# Nanobody design against ribosome-binding factor A

The target is ribosome-binding factor A from Stutzerimonas stutzeri.

Target sequence: MAKEFSRTQRIGDQMQRELALLIQREIKDPRLGLITITAVDVSRDLSHAKIFITIMGQDDDQEAIKGNLRILNDAAGFLRMQLGKSMKLRTVPQLHFNYDASIRRGVELSSLIERAVAEDRKHSDERGE

Starting nanobody, numbered sequentially along the chain: QVQLVETGGGLVQAGGSLRLSCVASGGTFVILEMGWFRQAPGKERDFVAGINWGSGSTYYQDSVKGRFTISRDNAKNTVYLQMNSLKPEDTAVYYCKAIVGPGRGSRIAYTVWGRGTLVTVSS

Folding the sequences together gives this model.
Amino acid sequence: MAKEFSRTQRIGDQMQRELALLIQREIKDPRLGLITITAVDVSRDLSHAKIFITIMGQDDDQEAIKGNLRILNDAAGFLRMQLGKSMKLRTVPQLHFNYDASIRRGVELSSLIERAVAEDRKHSDERGE
Amino acid sequence: QVQLVETGGGLVQAGGSLRLSCVASGGTFVILEMGWFRQAPGKERDFVAGINWGSGSTYYQDSVKGRFTISRDNAKNTVYLQMNSLKPEDTAVYYCKAIVGPGRGSRIAYTVWGRGTLVTVSS
């Protein structure tokens, strides 16, 4: 229903803001990079949330990405508890941290478009001769 | 189309200071983070410093801690890098990076890079 969709979206938006602060202030692992939460996708029944992240300076390093995700997912229960206190929710979704691959896909799509344009121009030139 | 424009690069003697600026502009967007990378000739592009836009939290490469300070002006969509106690090994093209989205809780976030500004530190 539209009401539930709006509620999950509002909860997700608030979780995004609150988690950014909590991760910075509460996770003291020096191996954790600068985490940016790019999206929070809350299930309709509010039982689970997918937290999408990027890691400044480490997005090209697959081992670093795995390490950061492990740290965050290991801390998910603690972060969930802290989030419940800050948001004053009776039930907080379980947190599942995932890397946001769509950031890389956007760059790849732009490169694909540029190649297609170059191909079209090359094809046009050959016919025009 | 979001564009990032860096300014403030130049030639400076070792021990000197420079301040870099990077302005994000173009269309409707939300900044999620901004930061600085650098690339010395023949080397890979390396992270220098970053700032989370929402929280204001900062993060630094170890080699620049205590010498460089990242800051922001939310109203101007601008990030700054104050570089003090510069060393010849800081010589590089400095690139601004941002992660931006079209709105709150963005479904499609993407990376934008600036064109870079050259910093040369002479001994």

Every structure and binding effect described here is a computational prediction, not a measurement.

## CDR2 and its neighboring loops

Trial 1 combines G50A and S57W in CDR2 with I99V and S106T in CDR3, and scores below the starting design, our initial reference. In that design, the binder's Ser57 rests against the target's Gln24, while its Gly50 grazes the target's Leu34 and Met56. Ile99 makes only light contacts and Ser106 has no steady partner. The variant has no reliable pose, so added bulk in CDR2 is only a possible cause.

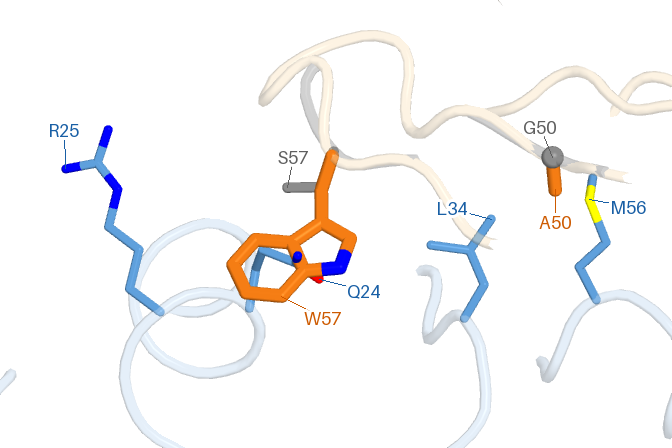
S57W and G50A overlaid on the earlier pose near target Gln24, Leu34 and Met56, with old side chains gray, new ones orange and target residues blue. Here and below, any dashes link polar atoms that lie close in one sampled model; the discussion ignores those that don't recur across predictions.

Trial 2 makes the swaps L32Y, I51F, S57R and T58W, which together are expected to reduce affinity. The binder's Leu32, in CDR1, originally sits against the target's strand residue Thr38, and the three CDR2 positions lie near target Gln24, Leu34 and Met56. Every replacement is larger, which may crowd the interface, but the model finds no convincing placement and no single swap can be blamed.

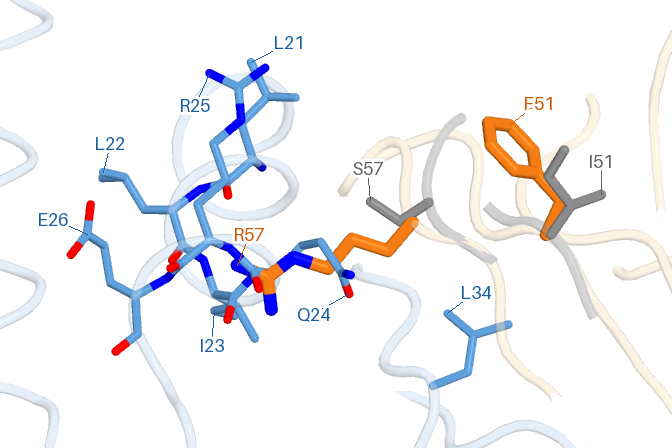
S57R and I51F overlaid on the earlier pose near target Leu21, Gln24 and Leu34.

Trial 3, T111V in CDR3, is superior by the score and becomes the reference. Both side chains only brush Ile103 on a target helix, and the binder's Glu33 loses its packing against target Thr36. The contacts do not really explain the gain, although trading a hydroxyl for a methyl plausibly suits a hydrophobic neighbor.

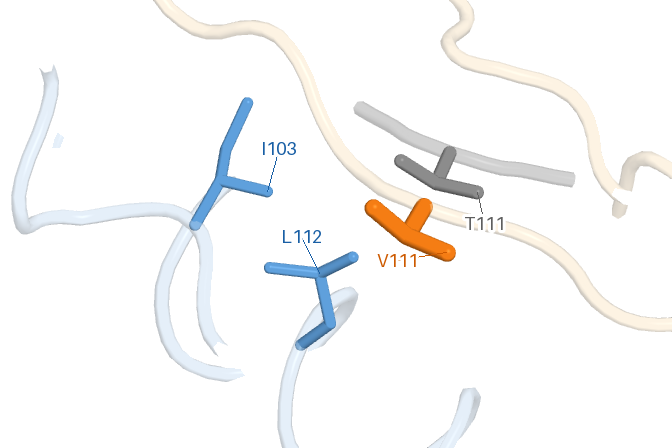
T111V with target Ile103 and Leu112.

In trial 4, L32S, I51S, P102S and I108P are predicted to destabilize the complex greatly. Of these binder residues, only Leu32 reaches the target, lightly touching Gln16 and the strand from Thr36 to Thr38. The variant cannot be placed with confidence. Removing hydrophobic side chains and relocating a proline may disturb the nanobody's own structure, which can matter even without direct contact.

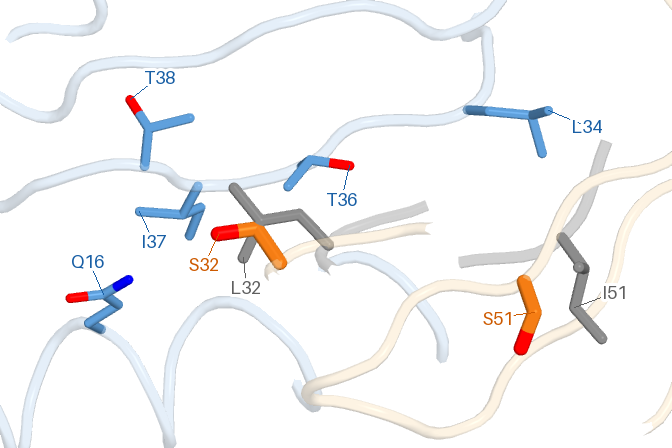
L32S and I51S with target Gln16, Leu34 and Thr36 to Thr38.

Trial 5 tests R107K in CDR3 and scores about level with the reference, so Arg107 stays. The arginine lies against the target's Asp41, and lysine forms a salt bridge with the same residue. Both offer a positive charge on a long chain, which may be why the new bond brings no clear advantage.

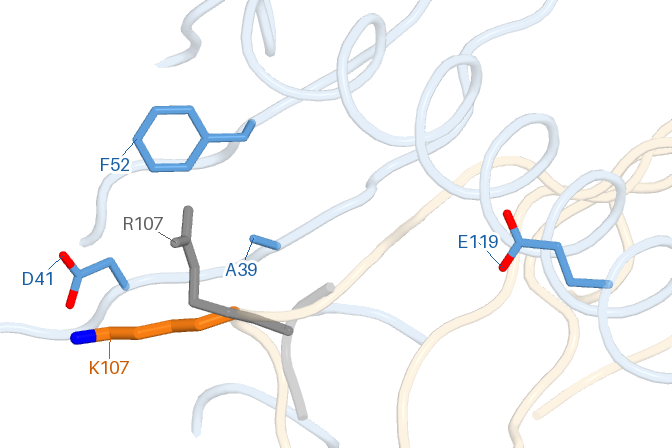
R107K with target Ala39, Asp41 and Phe52.

## The patch around target Leu34, Thr36 and Met56

Y59W, the CDR2 swap in trial 6, is inferior by the score. The binder's Tyr59 leans on Leu34 in a target loop, whereas the tryptophan variant has no dependable pose. Aromatic character alone seems insufficient here, perhaps because the larger ring system fits poorly.

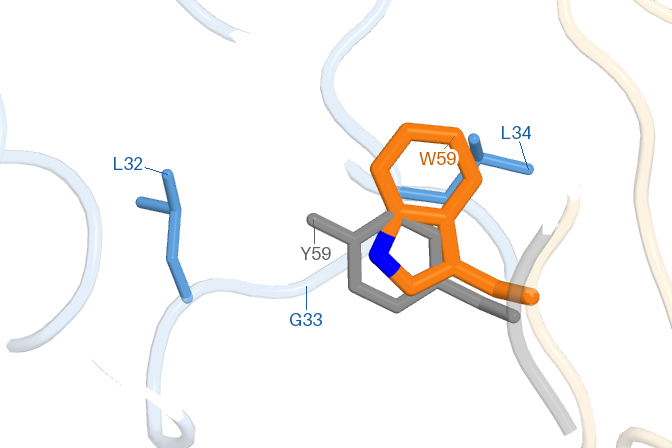
Y59W with target Leu32, Gly33 and Leu34.

Trial 7 introduces N52I, also in CDR2, and is expected to enhance affinity greatly. The binder's Asn52 only skims the target's Leu34, Ile35 and Thr36. Isoleucine settles against Leu34 and Met56 as the pose shifts. The likely reason is that a branched hydrocarbon can cover these greasy side chains, while a polar amide gains little there in return for shedding water. This variant is the new reference.

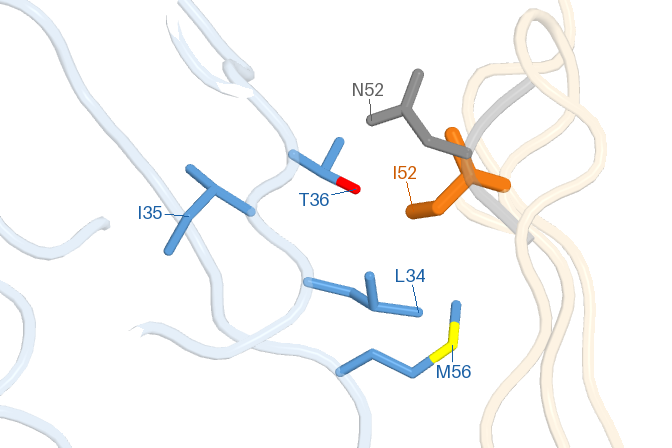
N52I with target Leu34, Ile35, Thr36 and Met56.

With Y59D, trial 8 scores below that reference. The binder's Tyr59 by now lies against the target's Met56 and Gly57. Aspartate gives up those contacts and meets Leu34 in a shifted pose. A short, charged group is probably a poor substitute for a ring on this nonpolar surface. Since tryptophan also scores lower, the position seems sensitive to both size and chemistry.

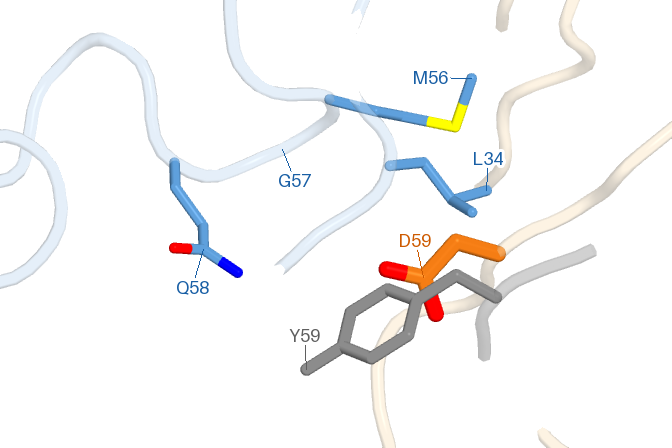
Y59D with target Leu34, Met56 and Gly57.

Trial 9, E33T in CDR1, is predicted to stabilize the complex and is carried forward. The binder's Glu33 hydrogen-bonds to target Thr36 and rests on Met56. Threonine keeps both interactions and also packs against Thr36, so it may supply the same bond more compactly, without bringing a charge to the patch.

The pose adjusts as well. The binder's framework Phe37 comes to rest on target Met56 and Gly57, and its Ile52 trades Met56 for Gln24. Binder Tyr59 also leaves Met56, and Ser57 leaves Leu34.

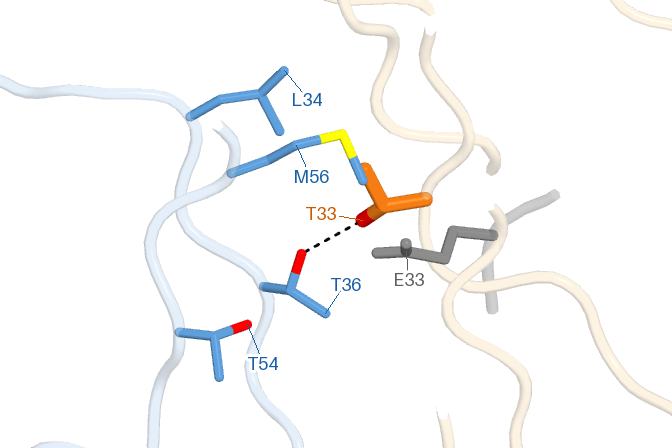
E33T with target Leu34, Thr36, Thr54 and Met56.

## CDR2 and CDR3 along the target's helices and strand

Trial 10 brings together S57R and T58A in CDR2 with G101A and G103P in CDR3. It scores above the reference and replaces it. The binder's Arg57 touches target Gln24 more lightly than serine does, and the other three positions have no steady contact before or after.

The gains appear at the binder's unchanged Arg107, which makes hydrogen bonds involving backbone atoms with the target's helical Asp13 and Gln16. Meanwhile, binder Thr33 and Lys97 lose contact with Met56. Replacing two flexible glycines may hold CDR3 in a useful shape, but none of the four swaps is tested alone. S57R also appears in the lower-scoring trial 2, a reminder that a group's result says little about each member.

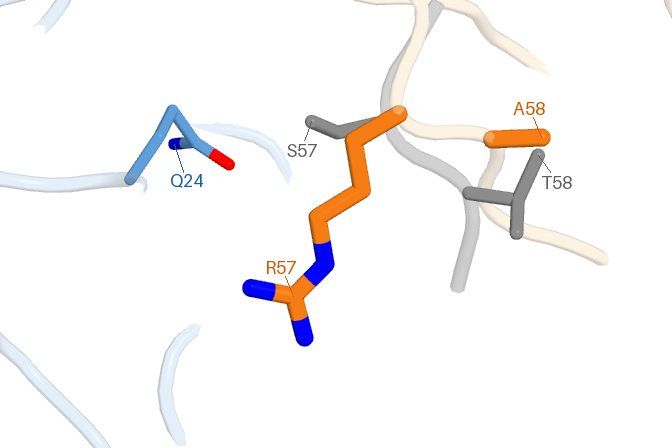
S57R and T58A with target Gln24.

Trial 11 is the reversal T33E, and it is expected to reduce affinity sharply. The binder's Thr33 packs against target Leu34 and Thr36 and hydrogen-bonds to the latter. With glutamate, the nanobody adopts a different pose in which this residue merely grazes target Ser110. The longer, charged side chain is accommodated in earlier designs, but seems to fit the present arrangement badly.

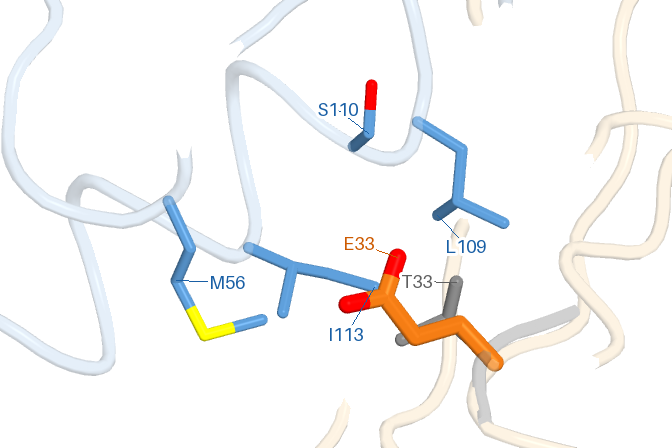
T33E, with the old binder overlaid on the new pose, near target Met56, Leu109, Ser110 and Ile113.

G50A on its own, in trial 12, is far inferior by the score. The binder's Gly50 lies just within reach of target Leu34 and Met56, and the added methyl presses on Met56. Other contacts appear, including a hydrogen bond from binder Tyr59 to target Gln58. However, binder Thr33 loses its packing on Leu34 and Thr36, and Arg107 loses its hydrogen bond to Asp13. The methyl probably acts as a wedge, gaining a local contact at the expense of the wider fit.

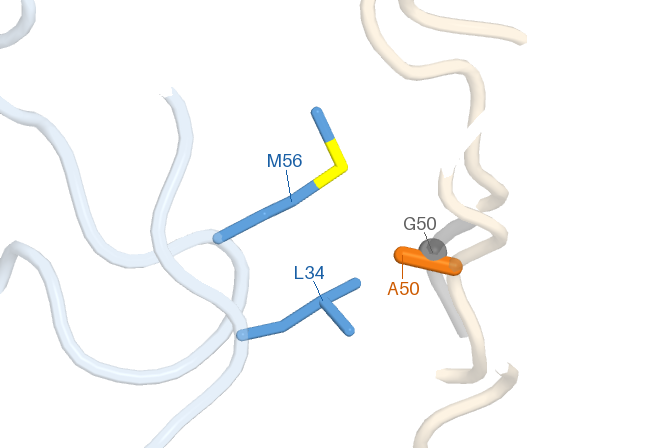
G50A with target Leu34 and Met56.

Trial 13 combines G50F, I52Y, R107Y and V111N, and scores far below the reference. Beforehand, the binder's Ile52 sits against target Gln24 and Leu34, Arg107 lies along Asp13, Gln16 and Arg17, and Val111 nestles against Ile103 and Val107. No trustworthy pose emerges afterward. Phenylalanine is a natural suspect where even alanine is costly, and asparagine would put a polar group against hydrophobic partners, but the effects cannot be separated.

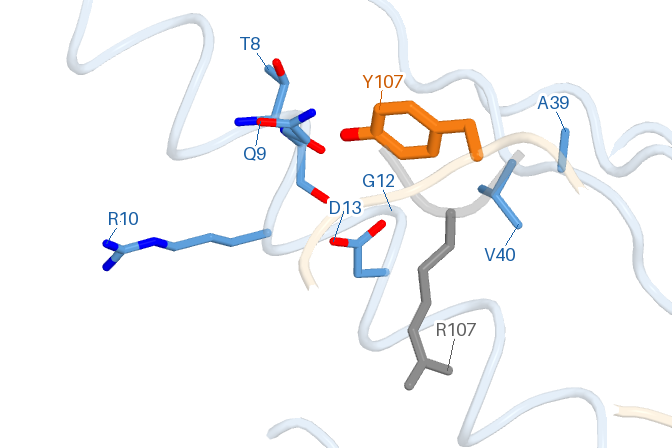
R107Y overlaid on the earlier pose near target Gln9, Arg10, Asp13 and Ala39.

In trial 14, L32H, Y59N, G105N and A109M are predicted to destabilize the complex. The pose shifts, and the binder's His32 only brushes target Thr36, where leucine packs. Asn59 keeps tyrosine's contact with target Leu34 but not with Gly33, and Asn105 loses glycine's faint contact with Asp13.

The binder's Met109 lies against target Ile37 and Thr38, but lacks the backbone-to-backbone hydrogen bond that Ala109 makes with Thr38. Binder Arg107 also loses its bond to Asp13, though Ser106 gains one to Gln16. The lost bonds and looser packing may together outweigh the new contacts.

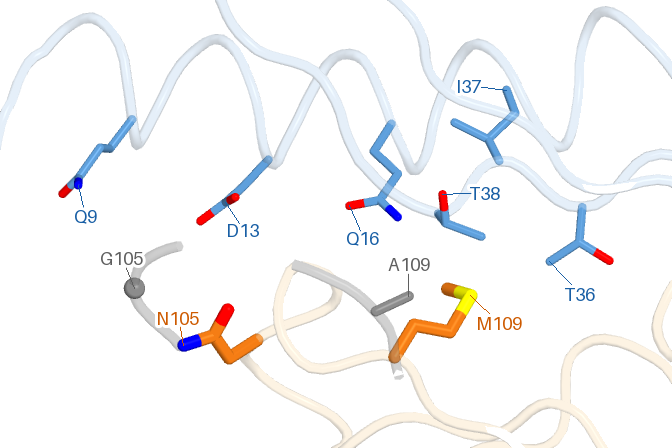
A109M and G105N with target Asp13, Gln16, Ile37 and Thr38.

Trial 15 restores three starting residues through T33E, I52N and R57S, adds G105Y, and is expected to reduce affinity substantially. The binder's Glu33 keeps the hydrogen bond to target Thr36, Ser57 forms one to Gln24, and Tyr105 reaches Phe5 and Gln9. Against that, binder Asn52 only skims Leu34 and Ile35, Ile99 leaves Met56, and Arg107 loses its hydrogen bonds to Asp13 and Gln16. The result agrees with the single swaps at 33 and 52, though the other two may contribute.

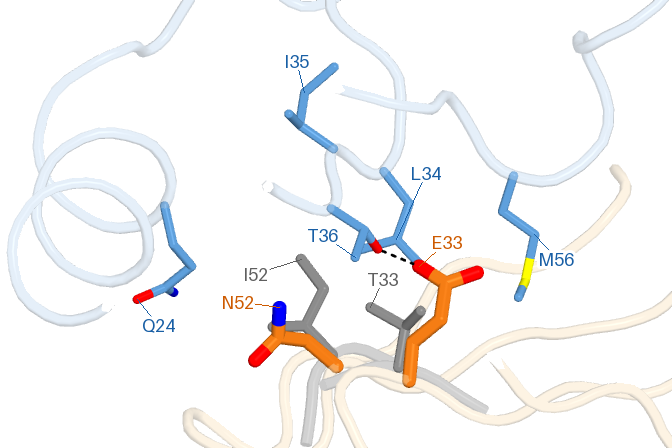
T33E and I52N with target Gln24, Leu34, Thr36 and Met56.

## The whole interface

The best design overall comes from trial 10 and carries E33T, N52I, S57R, T58A, G101A, G103P and T111V. It scores far above the start, and its interface is predicted with confidence.

Final sequence: QVQLVETGGGLVQAGGSLRLSCVASGGTFVILTMGWFRQAPGKERDFVAGIIWGSGRAYYQDSVKGRFTISRDNAKNTVYLQMNSLKPEDTAVYYCKAIVAPPRGSRIAYVVWGRGTLVTVSS

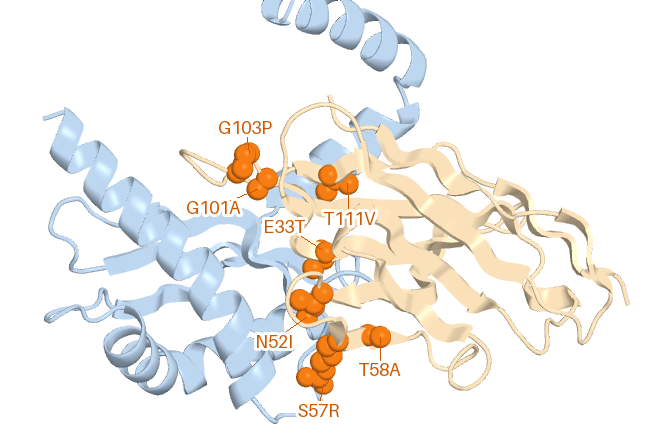
The final complex, with the target pale blue, the binder pale orange and side chains that differ from the start as orange spheres.

The predictions favor close, mostly uncharged coverage of the target's Leu34, Thr36 and Met56. On the binder, that means a branched hydrophobic residue at 52, a compact hydrogen-bonding threonine at 33, tyrosine at 59 and glycine at 50. Leu32, Ile99 and the framework's Phe37 and Phe47 complete this surface.

In CDR3, the modelled interface pairs the backbone of Ala109 with target Thr38 and holds Arg107 against target Asp13 and Gln16, despite the like charge of nearby Arg17. Valine is preferred to threonine at 111, where it joins framework Trp113 on the target helix bearing Ile103 and Val107. Ala101 and Pro103 may support the loop, though their evidence comes only from a group.

The predictions argue against even a methyl at binder position 50, glutamate at 33, asparagine at 52, and tryptophan or aspartate at 59. They also caution against gaining a new contact at the cost of the packing and backbone hydrogen bonds already in place.